Nanobody substitutions against a bacterial 4a-hydroxytetrahydrobiopterin dehydratase

The target is a bacterial 4a-hydroxytetrahydrobiopterin dehydratase. Its site is a largely helical surface, together with neighboring loops and the start of the chain.

Target sequence: MDISKLTNSEITEELKNRLQHWKLIENKLQASFKLTSFAESLTLIAQIGTISEKLDHHAEIWNLYDQVTLSVWSHDAGGITERDLEFAQQATSAYQAIAGRGQAYQSQTTTSPPESA

Starting nanobody (VHH) sequence: QVQLQESGGGLVQAGGSLRLSCVASGRTISDDRVVWFRQAPGKERKFVAAISESYISYAESVKGRFTISRDNAKNTVHLQMNSLKPEDTAVYYCHSVNFKRNTSYWGKGTQVTVSS

The two are predicted to dock like this:
Amino acid sequence: MDISKLTNSEITEELKNRLQHWKLIENKLQASFKLTSFAESLTLIAQIGTISEKLDHHAEIWNLYDQVTLSVWSHDAGGITERDLEFAQQATSAYQAIAGRGQAYQSQTTTSPPESA
Amino acid sequence: QVQLQESGGGLVQAGGSLRLSCVASGRTISDDRVVWFRQAPGKERKFVAAISESYISYAESVKGRFTISRDNAKNTVHLQMNSLKPEDTAVYYCHSVNFKRNTSYWGKGTQVTVSS
Repeated sequence: MDISKLTNSEITEELKNRLQHWKLIENKLQASFKLTSFAESLTLIAQIGTISEKLDHHAEIWNLYDQVTLSVWSHDAGGITERDLEFAQQATSAYQAIAGRGQAYQSQTTTSPPESA
Repeated sequence: QVQLQESGGGLVQAGGSLRLSCVASGRTISDDRVVWFRQAPGKERKFVAAISESYISYAESVKGRFTISRDNAKNTVHLQMNSLKPEDTAVYYCHSVNFKRNTSYWGKGTQVTVSS
């Protein structure tokens, strides 16, 4: 049995429950990720490359400075399949790891100055 | 011929535990994404948990209570279900997806009934 297209109801439920960065737009899954620097954007893109090779499934990647937008769908199935949801999950996890590290670093650098002399 | 067989369902009191198994025959599923879904009567099928080579994920409603695991020596995927609630009542299906072969298979399902 080939990997088949999911119903819109199945897709929207998965997006609502665990893929909240992603939307179903014109029969494609799309998400935009904001990072804190161009270097972080390139780090995410490199990890997306690894995910794409492992899944044999490639998204459209758009990058401008600290923003990365991904768009993915299964052309052979004519829609969204579990391969697209898997890609979206792994991409989201990669983003969260990078963004969480950046957030923690930023918080650590805002400590109060030491006591006055 | 590839077949998936779920087992381990049954009737259990709220707060109890069950361990579901999905055993594959006809093909090794060690490289597959294996997903547990559940379907309550009159409702759409819903995602429960997934395991692949690279990650494990859970639906928010089961996170912390259910654990998915894989035993490749037995060609089996398990779903340990703890702290069961009446809303967990459903037929549970395993679904195995192989991205390299572009194939997927469904099990026949196992009934889980949680009484209050």

All structures and binding outcomes here are predicted by computation, and none has been measured. Numbering runs sequentially along each chain, without an antibody scheme. Substitutions are always in the binder, and each variant is made from and compared with the parent, the best design so far. The first parent is the starting nanobody, which the model cannot place reliably on the target.

1. What happens with R33N in CDR1 and F99V in CDR3? Result: Predicted binding is reduced, and the parent stays. The binder gives up a positive charge and an aromatic ring for two smaller side chains. Neither design has a dependable placement, so contacts cannot explain the difference.

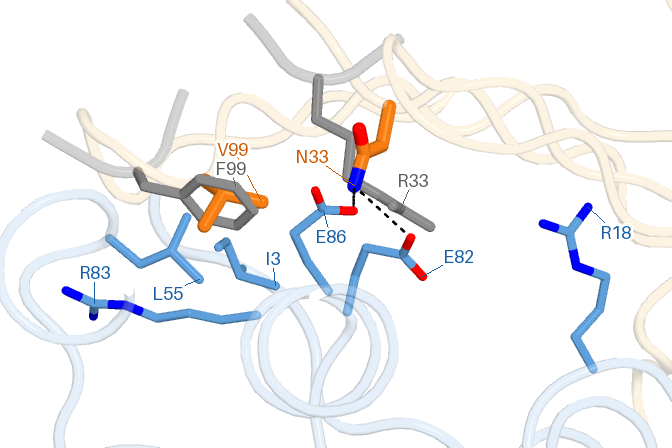
R33N and F99V are shown with target I3, R18, L55, E82, R83 and E86, with old side chains gray, new ones orange and target residues blue. Only one of the repeated predictions is pictured each time, with dashes for its possible hydrogen bonds; a bond that most other predictions lack is treated as absent in the text.

2. How does Y55D in CDR2 fare alongside F99P? Result: The variant is a poorer predicted binder and is dropped. Two aromatic residues give way to an acid and a proline, which restricts the backbone. With the binding geometry unresolved, neither can be singled out.

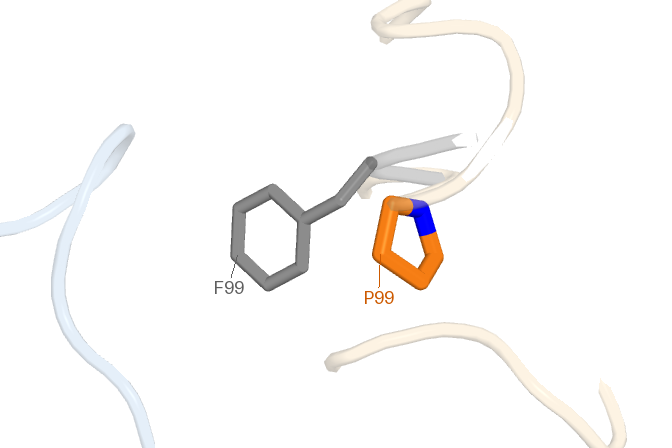
F99P is shown with the binders superimposed and no target residue near enough to draw.

3. What do two tyrosines in CDR3, V97Y and F99Y, do? Result: The variant is inferior by the score, so neither is kept. Position 97 grows much bulkier and position 99 gains a hydroxyl, but there are no trustworthy contacts to interpret.

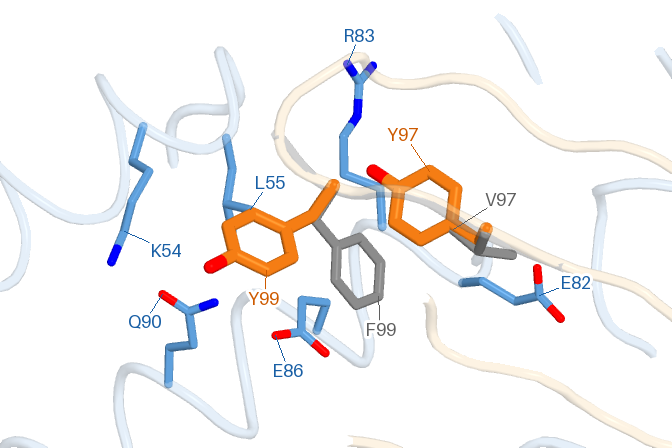
V97Y and F99Y are overlaid near target K54, L55, E82, R83, E86 and Q90.

4. What follows from Y55F in CDR2 and N102F in CDR3? Result: By the model, the variant is less likely to bind, and the parent stands. Both loops become more hydrophobic, yet the nanobody still finds no settled position on the target.

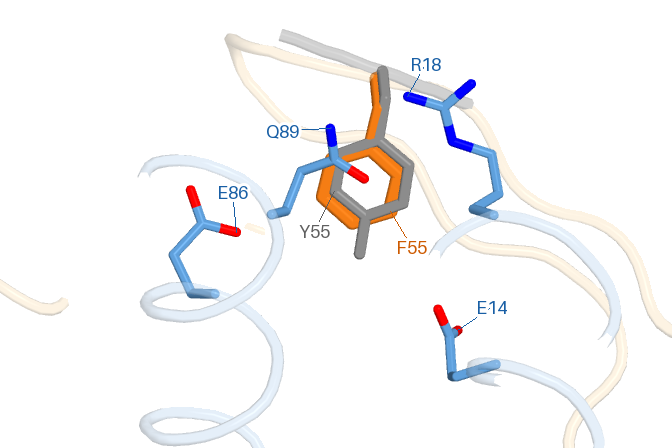
Y55F is overlaid near target E14, R18, E86 and Q89.

5. How do E53P in CDR2 and N98K in CDR3 compare with the parent? Result: Predicted binding is reduced, and both are discarded. Removing an acid and adding a lysine makes the binder more positive, while proline constrains CDR2. The uncertain structures cannot separate these effects.

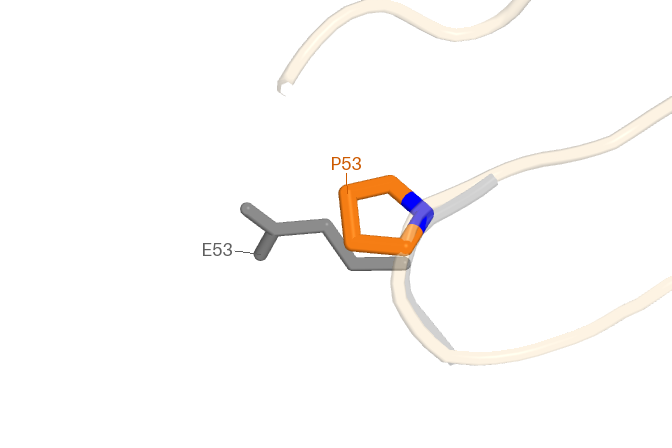
E53P is shown in an overlay, with no target residue within drawing distance.

6. What is the effect of E53D, Y55H and F99Q together? Result: This is a poorer predicted binder, so the parent remains. The acid shortens and two aromatic side chains become more polar. Again, no reliable interface is available to show why that costs.

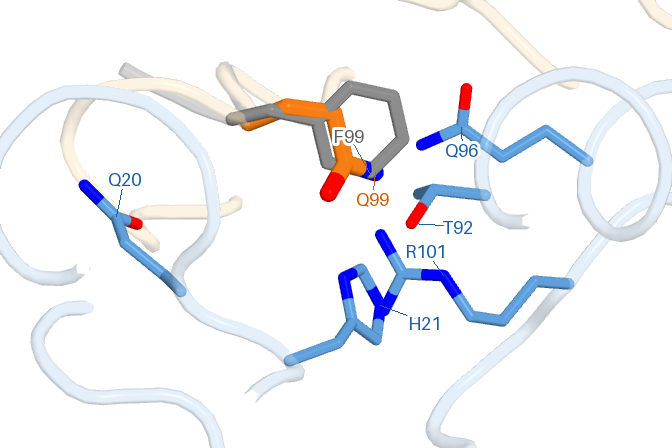
F99Q is overlaid near target Q20, H21, T92, Q96 and R101.

7. How does the design respond to R33Y in CDR1 and T103Y in CDR3? Result: It is inferior by the score and is set aside. Large rings replace a flexible cation and a small polar residue. The placement stays uncertain, leaving the cause open.

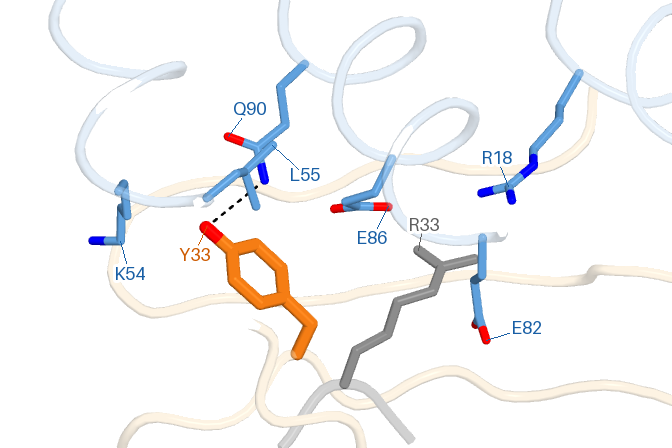
R33Y is shown with target R18, K54, L55, E82, E86 and Q90.

8. What comes of S54N and I56L in CDR2, with N98E in CDR3? Result: Predicted binding is improved, and all three pass into the new parent. The nanobody now takes a well-defined position. The backbone of binder L56 hydrogen-bonds to target Q89, binder E98 grazes target I3, and binder N54 has no consistent partner. These sparse contacts do not fully explain the gain. An effect on loop shape is possible, but no single substitution can be credited.

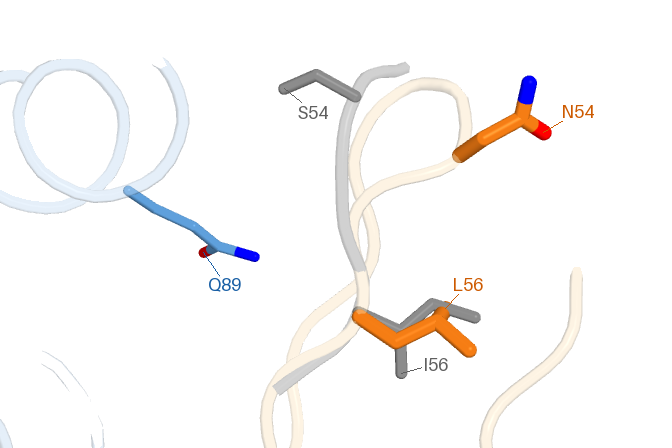
S54N and I56L are overlaid near target Q89.

9. What do R33E, L56P and N102D do to this parent? Result: Predicted binding is greatly reduced, and the parent is retained. In the parent, binder R33 forms salt bridges with target E82 and E86 and a hydrogen bond with target Q89, despite lying near the positive target R18. Binder L56 bonds through its backbone to target Q89, and binder N102 hydrogen-bonds to target D76 and R83. The variant has no dependable placement. An acid facing two target glutamates is probably repelled, though the other substitutions may contribute.

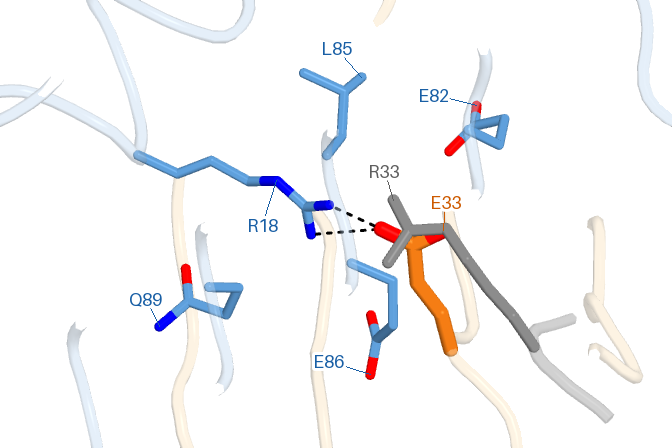
R33E is shown with target R18, E82, L85, E86 and Q89.

10. How does the pair R33Y and E53D fare? Result: The variant is far less likely to bind, by the model, and is not kept. Its position on the target becomes uncertain. Tyrosine cannot replace the salt bridges from binder R33 to target E82 and E86. Binder E53 pairs with target K54 in the parent, and aspartate keeps that charge with less reach. Either or both could account for the decline.

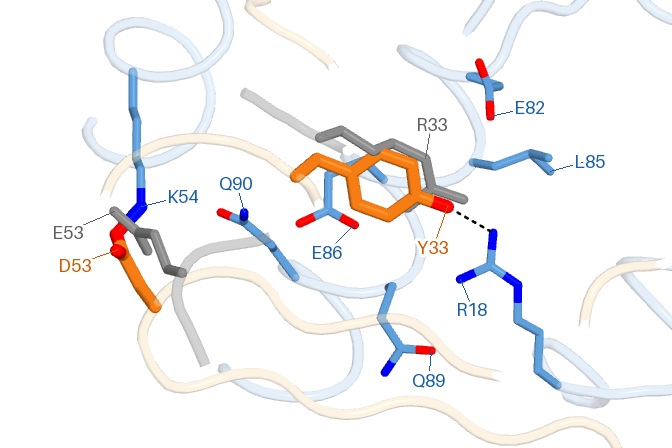
R33Y and E53D are shown with target R18, K54, E82, E86 and Q89.

11. What happens with V35N, Y55N and F99Y, one in each CDR? Result: The variant is far inferior by the score, and the parent holds. Binder V35 only brushes target E82, while binder Y55 rests against target Q89, Q90 and S93. Binder F99 nestles among target I3, L55, E82, R83 and E86, with a backbone hydrogen bond to that arginine. The variant cannot be placed reliably. An added hydroxyl may fit poorly in the close surroundings of position 99, but that change is not isolated.

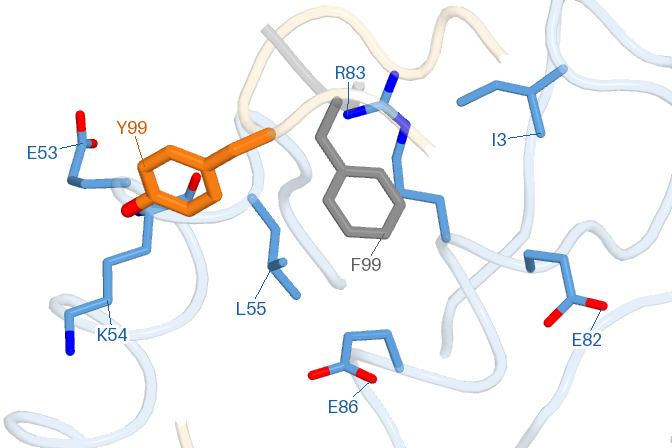
F99Y is overlaid near target I3, K54, L55, E82, R83 and E86.

12. What is the outcome of F99D with T103V? Result: This is a much poorer predicted binder, and it is dropped. Binder T103 makes only glancing contact with target M1, D2 and I3, whereas binder F99 is closely packed, and the variant has no settled interface. Aspartate would put a charge beside the nonpolar target I3 and L55 and the acidic target E82 and E86, making it the likelier cause.

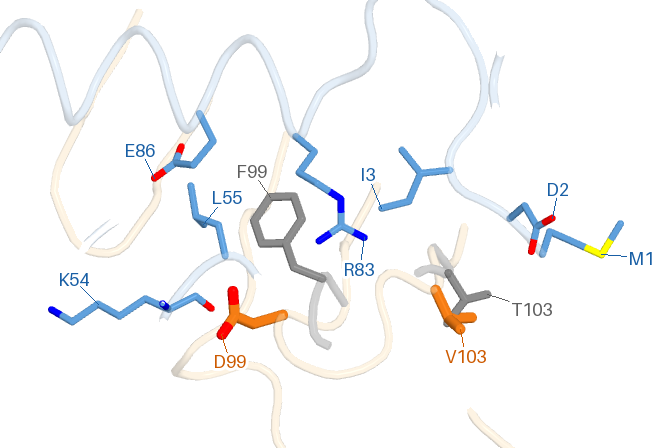
F99D and T103V are overlaid near target M1, D2, I3, L55, R83 and E86.

13. How do E53T, T103E and S104A change the prediction? Result: Predicted binding is reduced, so the parent stays. In the parent, binder E53 forms a salt bridge with target K54, binder T103 skims the target's first residues, and binder S104 pairs backbone to backbone with target M1. The variant's placement is unclear. Alanine can still make a backbone bond, but threonine cannot make a salt bridge, which suggests that the lost charge matters.

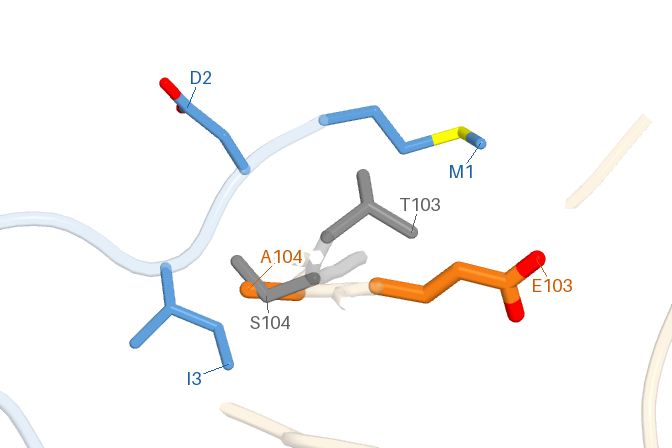
T103E and S104A are shown with target M1, D2 and I3.

14. What does Y55K do in combination with F99Y? Result: The model rates the variant far less likely to bind, and neither substitution is carried on. The parent's packing of binder Y55 against target Q89, Q90 and S93, and of binder F99 around target L55 and R83, gives way to an unresolved interface. F99Y has now accompanied three declines, which casts suspicion on its hydroxyl, although it has always come with other changes.

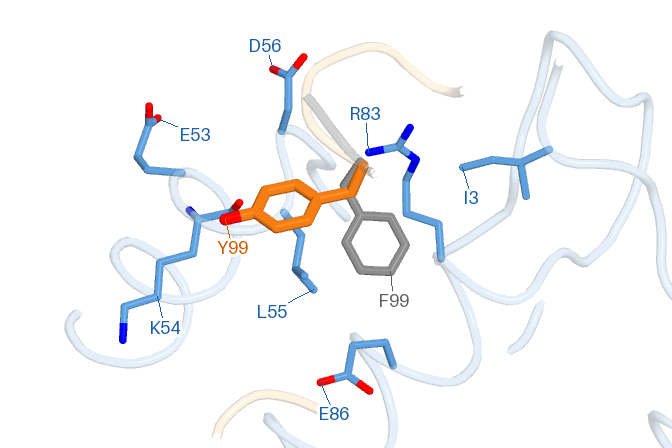
F99Y is overlaid near target I3, K54, L55, D56, R83 and E86.

15. How does the CDR3 pair F99L and S104A compare? Result: The variant is superior by the score and becomes the parent. Binder L99 keeps the packing against target L55, R83 and E86 and the backbone bond to target R83, while giving up target I3 and E82. Binder A104 retains the backbone bond with target M1 and now lies against target I3. Elsewhere, binder V35 gains packing with target E82, while binder R33 and F47 lose theirs with target E86 and E14, respectively. Compact nonpolar side chains appear to suit these patches, though the two substitutions share the credit.

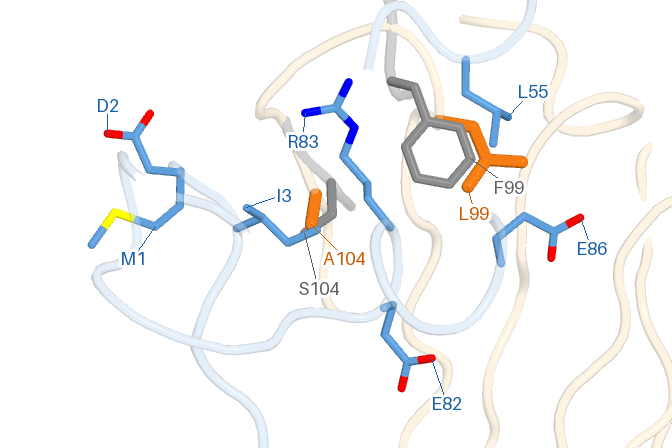
F99L and S104A are shown with target M1, I3, L55, E82, R83 and E86.

16. What follows from N54S and T103E? Result: Predicted binding is greatly improved, and both are carried forward. Binder N54 only grazes target K54, whereas the restored serine sits against target Q90. At position 103, a light touch on target M1 becomes packing. The nanobody also shifts: binder F47 meets target R18, and the backbone of binder K100 bonds to target R83. Binder N102 gains a hydrogen bond to target T81 but loses those to target I3 and D76, and binder V35 loses its packing with target E82. The smaller serine may let CDR2 seat more closely, but the gain belongs to the pair. Since this design carries both T103E and S104A, E53T looks more suspect in variant 13.

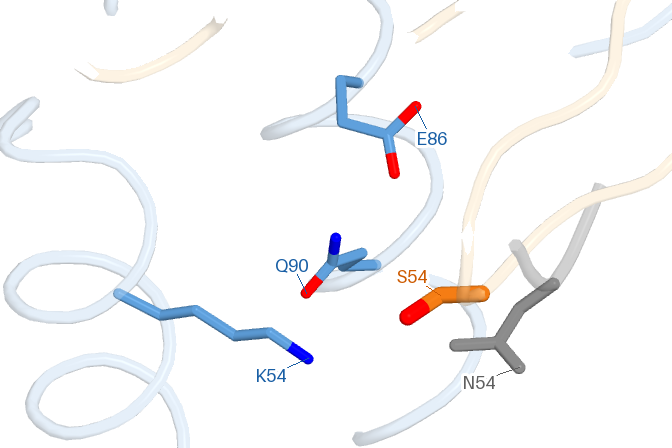
N54S is shown with target K54, E86 and Q90.

17. What is the effect of Y55G, S57N and E98N? Result: The variant is a better predicted binder and takes over as parent. Binder Y55 leans on target Q89, while glycine only skims target R18 and Q89. Position 57 exchanges a faint contact with target R18 for a hydrogen bond to the backbone of target E14. Position 98, previously without a steady partner, now brushes target I3. As the nanobody shifts again, binder R33 gains a salt bridge to target E14 and packing with target L85, and binder F37 meets target E10. Lost are the bond from binder R33 to target Q89 and the packing of binder F47 and L99 with target R18 and L55, respectively. Removing the ring may give CDR2 room to rearrange, though the three effects cannot be separated.

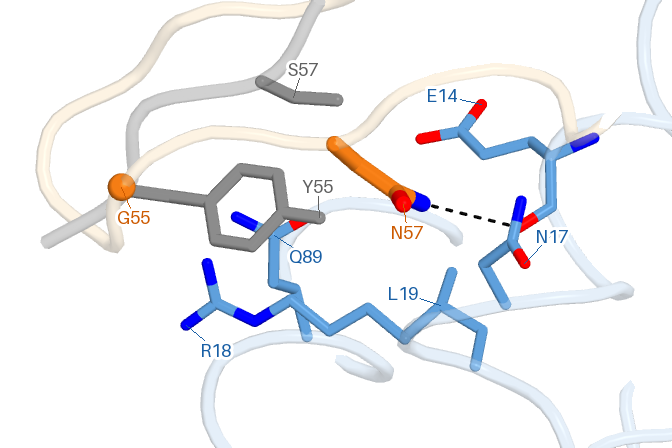
Y55G and S57N are shown with target E14, N17, R18, L19 and Q89.

18. How do two charged substitutions, S54E and N102K, fare? Result: Predicted binding is sharply reduced, and the parent stands. Binder S54 hydrogen-bonds to target E86 and Q89, bonds through its backbone to target R18, and fits against target Q89 and Q90. Binder N102 touches target I3 and hydrogen-bonds to target R83. The variant lacks a reliable placement. Both new side chains are longer and would face like charges, at target E86 and R83 respectively, so crowding and repulsion are plausible causes.

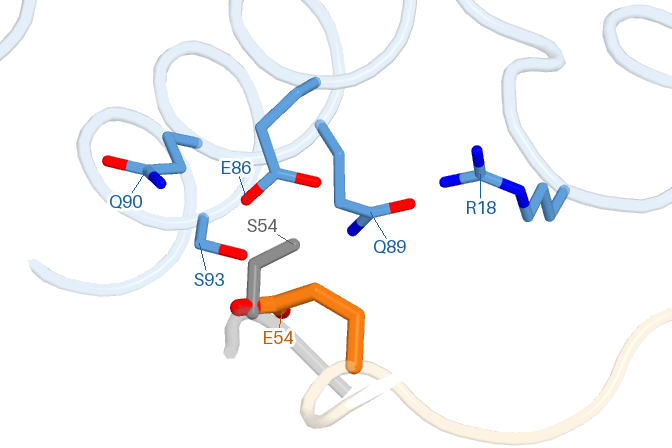
S54E is shown with target R18, E86, Q89, Q90 and S93.

19. What happens with S54G and N57K in CDR2? Result: The variant is far inferior by the score and is discarded. It has no well-defined position on the target. Glycine removes the serine hydroxyl available to target E86 and Q89, and lysine replaces the short amide that bonds to the backbone of target E14. Losing these closely fitted polar contacts probably explains the fall, with each substitution's share unknown.

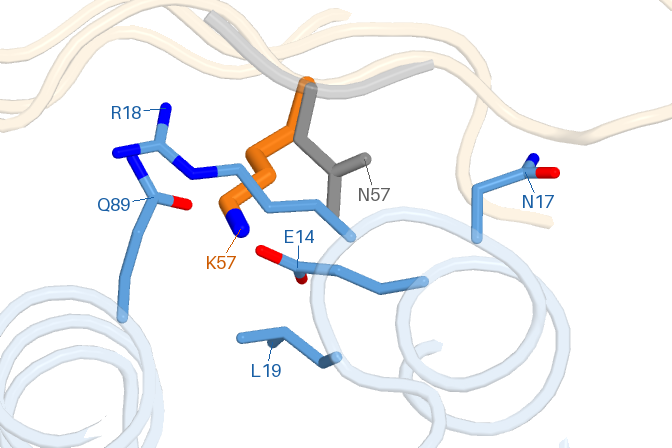
N57K is overlaid near target E14, N17, R18, L19 and Q89.

The best design overall is variant 17, a far better predicted binder than the start, with a confidently modelled interface. It carries Y55G, I56L, S57N, F99L, T103E and S104A, while positions 54 and 98 have returned to their starting residues.

Final sequence: QVQLQESGGGLVQAGGSLRLSCVASGRTISDDRVVWFRQAPGKERKFVAAISESGLNYAESVKGRFTISRDNAKNTVHLQMNSLKPEDTAVYYCHSVNLKRNEAYWGKGTQVTVSS

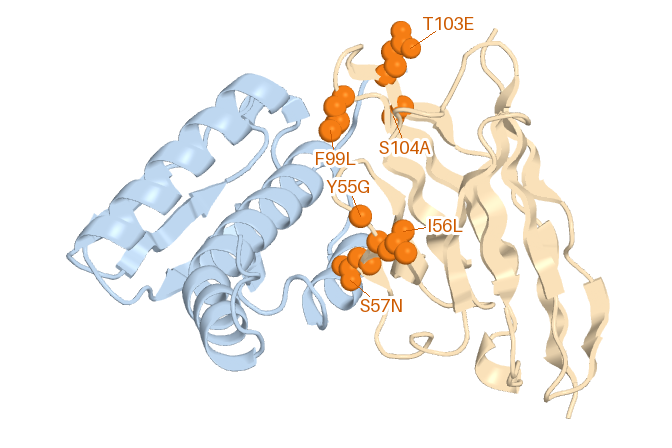
The whole final complex shows the target in pale blue and the binder in pale orange, with side chains that differ from the start as orange spheres.

Against this target, the predictions favor matched charges: an arginine at binder position 33 to reach target E14, E82 and E86, and a glutamate at position 53 to pair with target K54. In CDR2 they favor short polar side chains, with binder S52 bonding to target E86, binder S54 to target E86 and Q89, and binder N57 to the backbone of target E14. The backbones of binder L56 and Y58 bond to target R18 and N17, respectively, and position 55 needs no ring.

In CDR3, the predictions favor modest nonpolar side chains: binder V97 against target I3 and E82, binder L99 against target R83 and E86, and binder A104 against target I3, with its backbone bonded to target M1. Binder H95 rests on target E82, and the neutral amide of binder N102 bonds to target R83. The framework also takes part, though it is never varied: binder F37, E44, R45, K46 and F47 cover the target helix at S9, E10, E13 and E14, and binder E60 bonds to target N17.

The predictions disfavor replacing binder R33 or E53, putting tyrosine, proline, valine or a polar side chain at position 99, using glutamate or glycine at position 54, and adding charge at position 57 or 102. Every variant combines substitutions, so these preferences are inferences from combined outcomes and modelled contacts.